Q: The target is a predicted acetyltransferase from Bacillota.

Its sequence is: MELRKINLQDVEAQWEYTTNLPEDENGLTNSYHGVSFDEYKEKVLPKQISHENPVDMPDWFVPETYYYLWDEDKLIGEFRIRHHLTDALREGAGHIGYSISKEYRGKGYGTEGLRLTLLKAKEIVPEDEIYLRVNKNNIASQKVMLNNGAYKVGEDDEHLFMRILKR

The starting nanobody is: EVQLLESGGGEVQPGGSLRLSCAASGFTLSSYTMHWYRQAPGKQREWVSTIFYGGTTYYAESVKGRFTISRDNAKNTLYLQMSSLRAEDTAVYYCARSNDFSYDIDVWGQGTLVTVKP

Predicted structure:
Amino acid sequence: MELRKINLQDVEAQWEYTTNLPEDENGLTNSYHGVSFDEYKEKVLPKQISHENPVDMPDWFVPETYYYLWDEDKLIGEFRIRHHLTDALREGAGHIGYSISKEYRGKGYGTEGLRLTLLKAKEIVPEDEIYLRVNKNNIASQKVMLNNGAYKVGEDDEHLFMRILKR
Amino acid sequence: EVQLLESGGGEVQPGGSLRLSCAASGFTLSSYTMHWYRQAPGKQREWVSTIFYGGTTYYAESVKGRFTISRDNAKNTLYLQMSSLRAEDTAVYYCARSNDFSYDIDVWGQGTLVTVKP
Repeated sequence: MELRKINLQDVEAQWEYTTNLPEDENGLTNSYHGVSFDEYKEKVLPKQISHENPVDMPDWFVPETYYYLWDEDKLIGEFRIRHHLTDALREGAGHIGYSISKEYRGKGYGTEGLRLTLLKAKEIVPEDEIYLRVNKNNIASQKVMLNNGAYKVGEDDEHLFMRILKR
Repeated sequence: EVQLLESGGGEVQPGGSLRLSCAASGFTLSSYTMHWYRQAPGKQREWVSTIFYGGTTYYAESVKGRFTISRDNAKNTLYLQMSSLRAEDTAVYYCARSNDFSYDIDVWGQGTLVTVKP
């Protein structure tokens, strides 16, 4: 398995993942559910790639890099790294968000994907810990985080706030 | 059905004030990141202000100090208080929703027109 940065070579597989990811799942939304291949290729993909080196974005926009988890020729999931924290991210979504394609869930891909993502995040982010947030009802994602050494530092009515030390 | 409905637009003199409202239905507004955008005639839609899930706010430089974003969770309503209005603030104003994990807008309102007259 490998993490492969979002790119212009894997357009069809990246589109199939993006267009089929549910509109809303566990509080994560996908604005591109049902997006056509042409709109994805011409607009969405270039925009997502540009998020790594943003130009003319709002003050709150933090650079982010998209990675896809591959098992041989199969695109399994998406992992995003925000390059640093703002007050909003510190109190919210944190550094890393991810999703796994429905057909590949419950098979250890989430845990391995997060492990690989943490290796990249340790080289990218300046903070001493990786900040994560997860819905209280998302038991699978909580286990993925705990299996990667996460510990709880707080909660609100809907979420657990987790940290992973940058070893 | 998830919907956003703006109101409070109208005509105002330079230096005047308006409060825009955005009523949310089909979701709990405080569980999301909420934004105001605007589009002047002949121009691209531009970002104005954001209030994040946790309550942190941000403003475009052109409106900082003049506009205030806020929300009333009991009424499920987003606000934009505009003061010291200028001719360049003339636009259709849109509210928009995203979650704080994704920076992508997933719901747009229909917009409300603000006209600042000479």

A: All structures and changes in binding discussed here are computed, not measured.

Q: Round 1 mutates the binder's His35 to Met. This CDR1 histidine rests against the target's Trp60. What happens?

A: Predicted affinity is far lower, and no reliable binding pose emerges. A flexible methionine may be a poor substitute for a flat, polar ring beside the tryptophan.

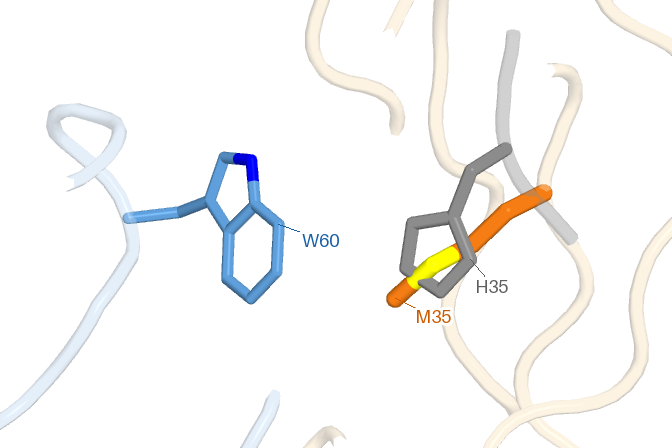
His35 to Met beside target Trp60, with the old side chain gray, the new one orange and target residues blue. Throughout, dashed lines are the polar contacts of just the one model drawn; the discussion ignores those that don't recur across predictions.

Q: Round 2 changes Ser102 to Pro in CDR3, where serine only grazes the target's Arg80 and Arg82. How does it rank?

A: It ranks far worse and cannot be placed on the target with confidence. Proline restricts the backbone and removes its amide hydrogen, which could disturb the loop's shape.

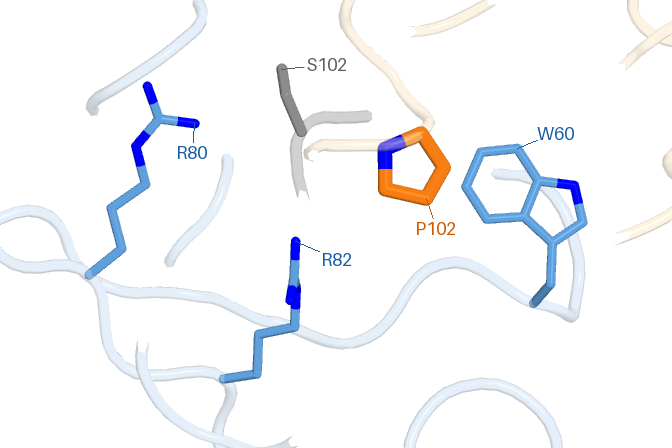
Ser102 to Pro, overlaid on the earlier pose, with target Trp60, Arg80 and Arg82.

Q: And Ser102 to Phe, at the same lightly engaged position, in round 3?

A: It is predicted to bind more weakly. The ring does reach the target's Leu89 and Ala93, but accommodating its bulk may cost more than that packing returns.

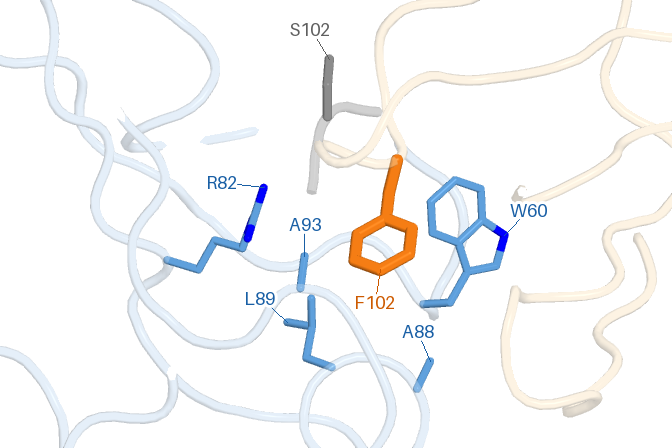
Ser102 to Phe, with the old binder overlaid on the new pose, near target Leu89 and Ala93.

Q: Round 4 combines Phe101 to Glu, Asp104 to Thr and Asp106 to Ser in CDR3. Phe101 lies against target Leu28 and Gly97. Asp104 bonds to target Tyr32 and Lys47, and Asp106 to target Thr29. What follows?

A: Predicted affinity decreases. Glu101 gains a salt bridge with target Arg133, but Thr104 loses the one with Lys47, and the hydrogen bonds to Tyr32 and Thr29 disappear. Those losses may outweigh the gain, though no single mutation can be blamed.

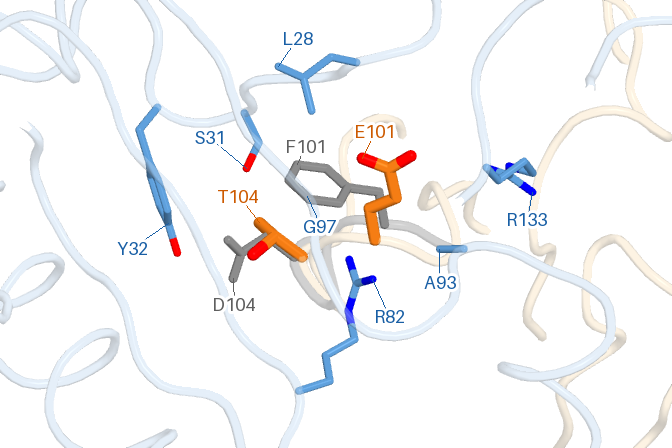
Phe101 to Glu and Asp104 to Thr, with target Leu28, Tyr32 and Arg133.

Q: Round 5 takes Tyr103 to Val. This CDR3 tyrosine contacts the target's Trp60, Phe61, Glu64 and Arg82. How does valine compare?

A: It ranks better and becomes the working design. Val103 sits against target Met57, Trp60 and Phe61, a hydrophobic patch that seems to suit a compact side chain. The binder's Tyr58 and Phe101 also gain contact with target Ala88, although CDR3 gives up its backbone hydrogen bonds to Arg82.

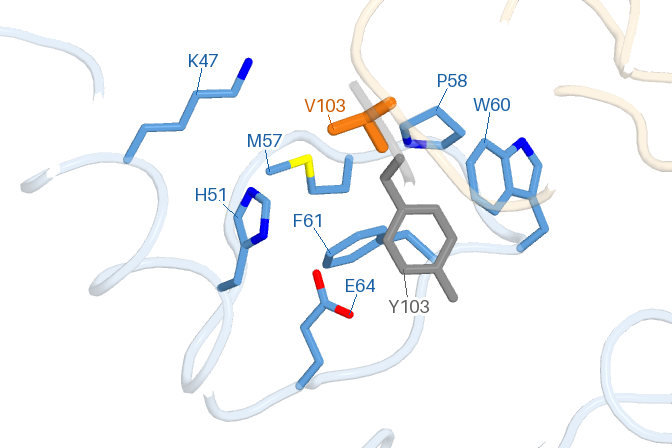
Tyr103 to Val, with target Met57, Trp60, Phe61 and Glu64.

Q: In round 6, the mutation is Asp100 to Leu, at a CDR3 position that forms a salt bridge with the target's Arg133. What is the effect?

A: The variant is far inferior by the score, with no dependable pose. Leucine cannot pair with the arginine's positive charge, which is the likely cause.

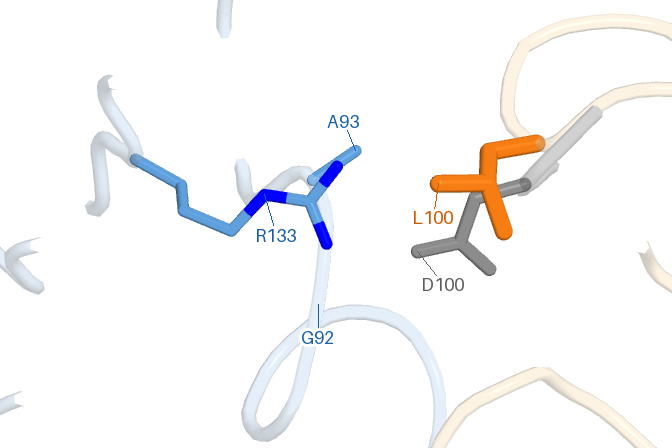
Asp100 to Leu, with target Gly92, Ala93 and Arg133.

Q: Round 7 moves to CDR2 with Phe52 to His. The phenylalanine touches the target's Trp60 and Ala88. How does histidine fare?

A: It is predicted to bind far more weakly, and its placement is uncertain. A smaller, more polar ring probably matches this nonpolar surface poorly.

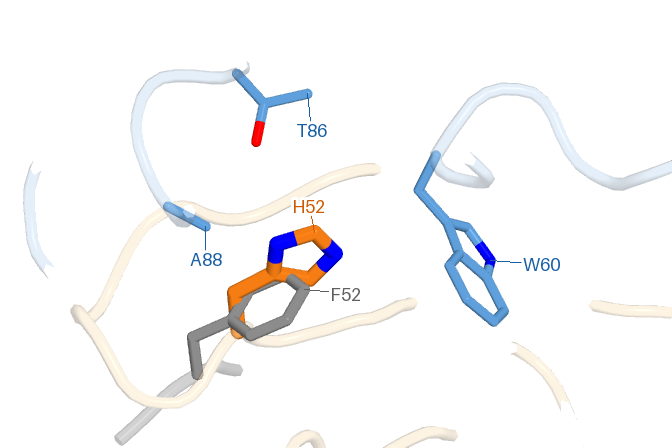
Phe52 to His, with target Trp60, Thr86 and Ala88.

Q: What about Phe52 to Trp, against those same target residues, in round 8?

A: That also ranks far worse, again without a trustworthy pose. Tryptophan may be too large, so the two rounds suggest that both size and nonpolar character matter here.

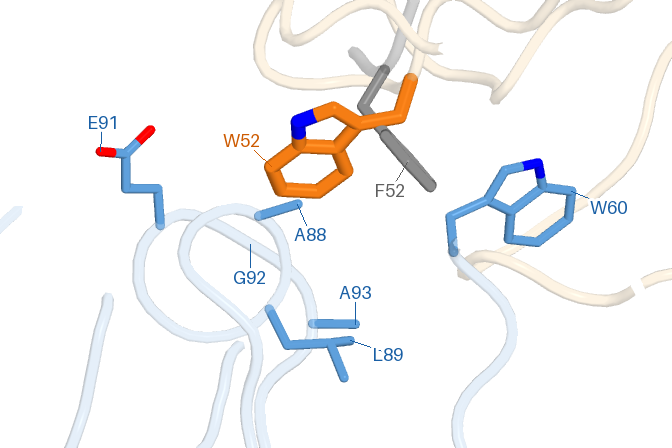
Phe52 to Trp, with target Trp60, Ala88 and Leu89.

Q: Round 9 brings Gly54 to His, Tyr58 to Arg and Tyr59 to Thr in CDR2. Tyr58 leans on target Trp60 and Ala88, while Gly54 and Tyr59 just brush target Glu91 and Asp59, respectively. What results?

A: Predicted affinity decreases sharply. Arg58 keeps Trp60 but loses Ala88, and the binder's neighboring Thr56 loses its contacts with Ala88 and Glu91. A looser hold on that target helix may be responsible, but the mutations' effects cannot be separated.

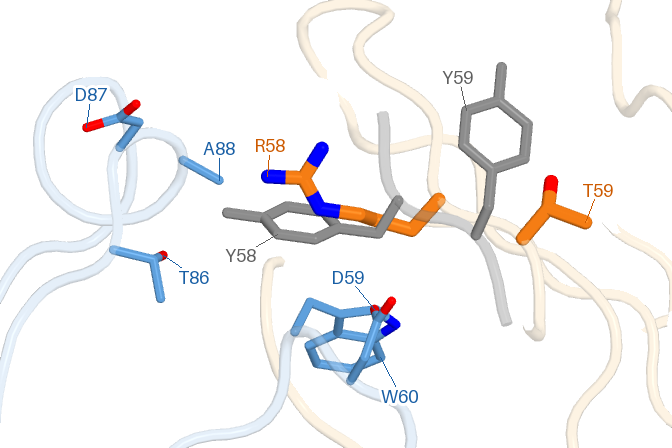
Tyr58 to Arg and Tyr59 to Thr, with target Asp59, Trp60 and Ala88.

Q: Round 10 changes Val103 to Trp, where valine meets the target's Met57, Trp60 and Phe61. Where does that rank?

A: It ranks worse. Trp103 keeps Trp60 and Phe61 and reaches target Val62 and Arg82, but leaves Met57. Meanwhile, the binder's Phe101 moves off target Ala88 and Leu89, back to Leu28 and Gly97. As with tyrosine, a large ring here appears to impose a less favorable loop arrangement.

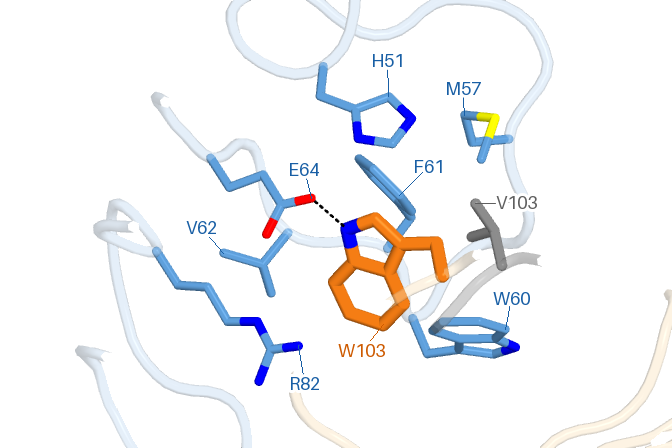
Val103 to Trp, with target Met57, Trp60, Phe61 and Arg82.

Q: Round 11 joins Asp100 to Glu, Phe101 to Ile and Ser102 to Phe. Asp100 pairs with target Arg133, Phe101 covers target Ala88, Leu89, Gly92 and Ala93, and Ser102 skims target Trp60. What is predicted?

A: Predicted affinity is lower, and the pose shifts. Glu100 trades the salt bridge for hydrogen bonds and approaches the like-charged target Glu158, while Ile101 and Phe102 settle by target Leu28 and Gly97. Both repulsion and displaced packing could contribute.

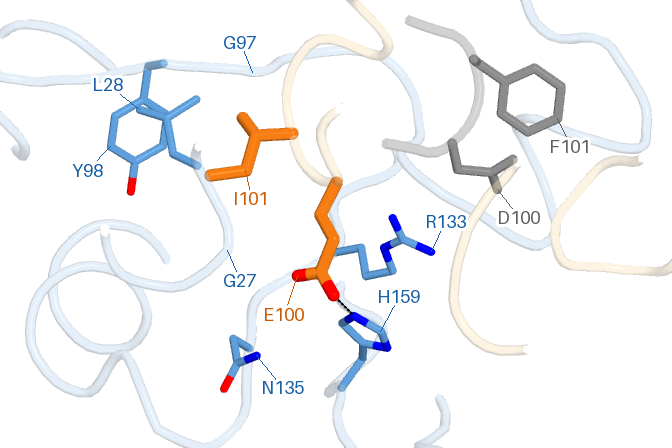
Phe101 to Ile and Asp100 to Glu, with the old binder overlaid on the new pose, near target Leu28, Gly97 and Arg133.

Q: Round 12 is Thr56 to Ile in CDR2. The threonine touches target Ala88 and hydrogen-bonds to target Glu91. How does it turn out?

A: The variant is predicted to bind more tightly and is carried forward. Ile56 loses the hydrogen bond but lies along the target's Asp87, Ala88 and Glu91. Broader packing on this helix probably more than compensates.

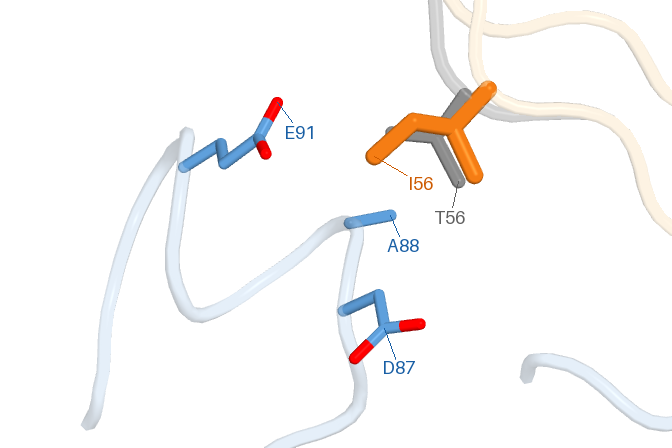
Thr56 to Ile, with target Asp87, Ala88 and Glu91.

Q: Round 13 combines Tyr53 to Trp, Asp100 to Tyr and Phe101 to Val. Tyr53, in CDR2, now scarcely reaches target Arg133 and His159. Asp100 has its salt bridge, and Phe101 its patch around target Ala88. What happens?

A: It is far inferior by the score. Trp53 stays peripheral, Tyr100 lies against Arg133 without pairing charges, and Val101 contacts target Arg82, Leu89 and Ala93 but misses Ala88 and Gly92. The two CDR3 changes are plausible causes, though neither is isolated.

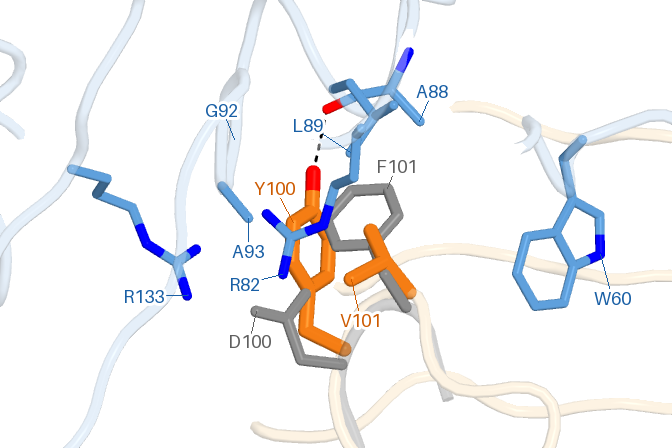
Phe101 to Val and Asp100 to Tyr, with target Ala88, Leu89, Ala93 and Arg133.

Q: Round 14 makes Phe52 to Leu, Ile56 to Phe and Tyr58 to Leu. Both original rings contact target Trp60 and Ala88, and Ile56 lies on the helix bearing Ala88. How does this set fare?

A: Predicted affinity is much lower, and no convincing complex is modelled. The leucines may fail to replace the flat aromatic surfaces, or Phe56 may crowd the helix.

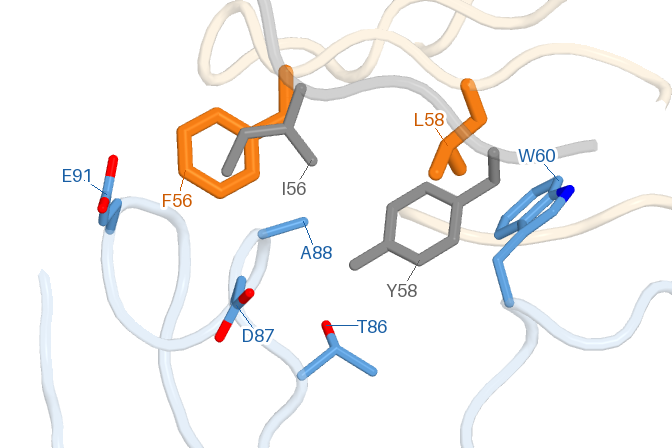
Ile56 to Phe and Tyr58 to Leu, with target Trp60, Asp87, Ala88 and Glu91.

Q: Round 15 applies Asp100 to Leu to the current working design, where the aspartate still pairs with target Arg133. What is the result?

A: It ranks far worse. This time there is a pose, with Leu100 making only glancing contact with target Gly27 and Arg133. That supports the inference that the salt bridge matters.

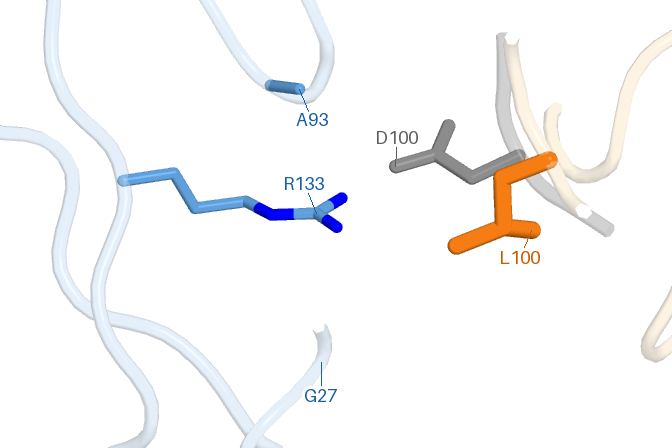
Asp100 to Leu, with target Gly27, Ala93 and Arg133.

Q: Round 16 has Ile56 to Met, Asp100 to Gly and Phe101 to Trp. Ile56 and Phe101 both meet the target around Ala88, and Asp100 holds target Arg133. How does it compare?

A: It is predicted to bind much more weakly, with a pose too uncertain to interpret. Glycine removes the charge and tryptophan adds bulk, but each mutation's share is unknown.

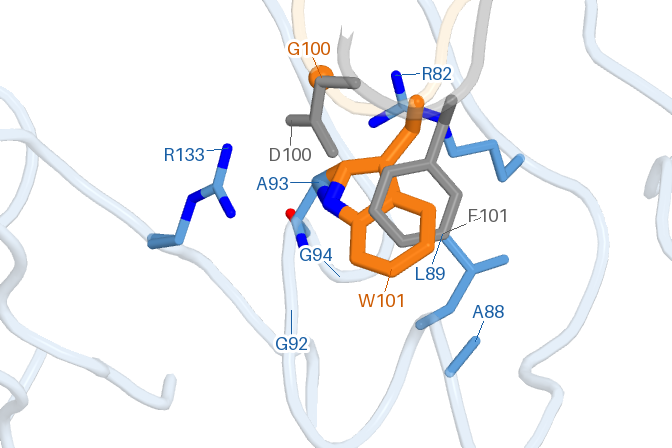
Phe101 to Trp and Asp100 to Gly, with target Ala88, Leu89, Ala93 and Arg133.

Q: Round 17 changes only Phe101 to Leu, where the ring spans target Ala88, Leu89, Gly92 and Ala93. What does leucine do?

A: Predicted affinity decreases greatly. Leu101 retains only Ala93, which suggests that hydrophobicity is not enough and the ring's reach matters.

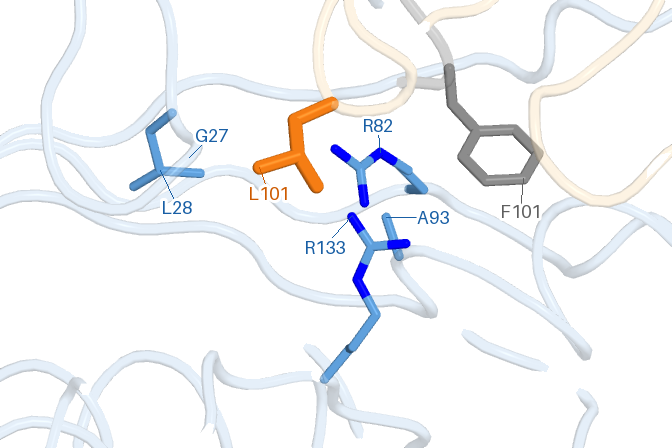
Phe101 to Leu, with the old binder overlaid on the new pose, near target Leu28, Arg82 and Ala93.

Q: Round 18 combines Tyr53 to Gly, Ile56 to His and Ile105 to Asn. Tyr53 grazes target Arg133 and His159, Ile56 lies along target Asp87, Ala88 and Glu91, and Ile105 in CDR3 has no lasting contact. How does it rank?

A: It is superior by the score and becomes the working design. His56 keeps the helix packing and adds a hydrogen bond to Glu91. Gly53 makes no consistent contact, and Asn105 only brushes target Ser31. Elsewhere, the binder's Tyr32 gains a hydrogen bond to the backbone of target Gly27, and its Asn99 and Asp106 gain bonds to target Thr29. These polar contacts may explain the improvement, but the credit belongs to the whole set.

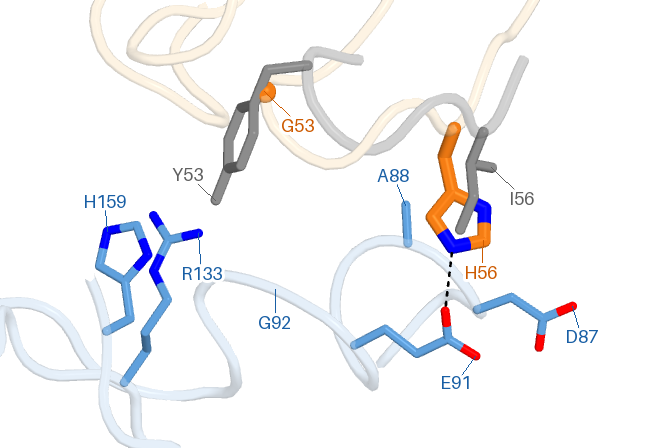
Ile56 to His and Tyr53 to Gly, with target Asp87, Ala88, Glu91, Arg133 and His159.

Q: Which design is best overall?

A: The one from round 18, which ranks far better than the start. It carries Tyr53 to Gly, Thr56 to His, Tyr103 to Val and Ile105 to Asn, and its interface is predicted with confidence.

Its sequence is: EVQLLESGGGEVQPGGSLRLSCAASGFTLSSYTMHWYRQAPGKQREWVSTIFGGGHTYYAESVKGRFTISRDNAKNTLYLQMSSLRAEDTAVYYCARSNDFSVDNDVWGQGTLVTVKP

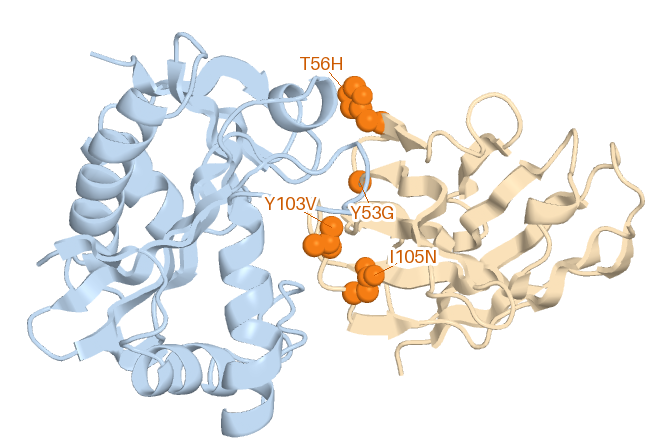
The final complex, with the target pale blue, the binder pale orange and side chains that differ from the start as orange spheres.

Q: What does this target want from a binder?

A: The predictions favor closely fitted nonpolar packing around the target's Trp60, supplied by the binder's Trp47, Phe52, Tyr58 and a compact Val103, with a hydrogen bond from Thr50. On the target helix around Ala88, they favor phenylalanine at binder position 101 and a side chain at 56 that lies along the helix, such as isoleucine or, within the final combination, histidine.

They also favor keeping the polar anchors: binder Asp100 with target Arg133, binder Asp104 with target Lys47 and Tyr32, and binder Asn99 and Asp106 with target Thr29. Of these, only Asp100 is tested on its own.

The binder changes to avoid, by these predictions, are removing the charge at 100, swapping Phe52 for a more polar or larger ring, shrinking Phe101, placing large rings at 102 or 103, and introducing proline at 102 or methionine at 35.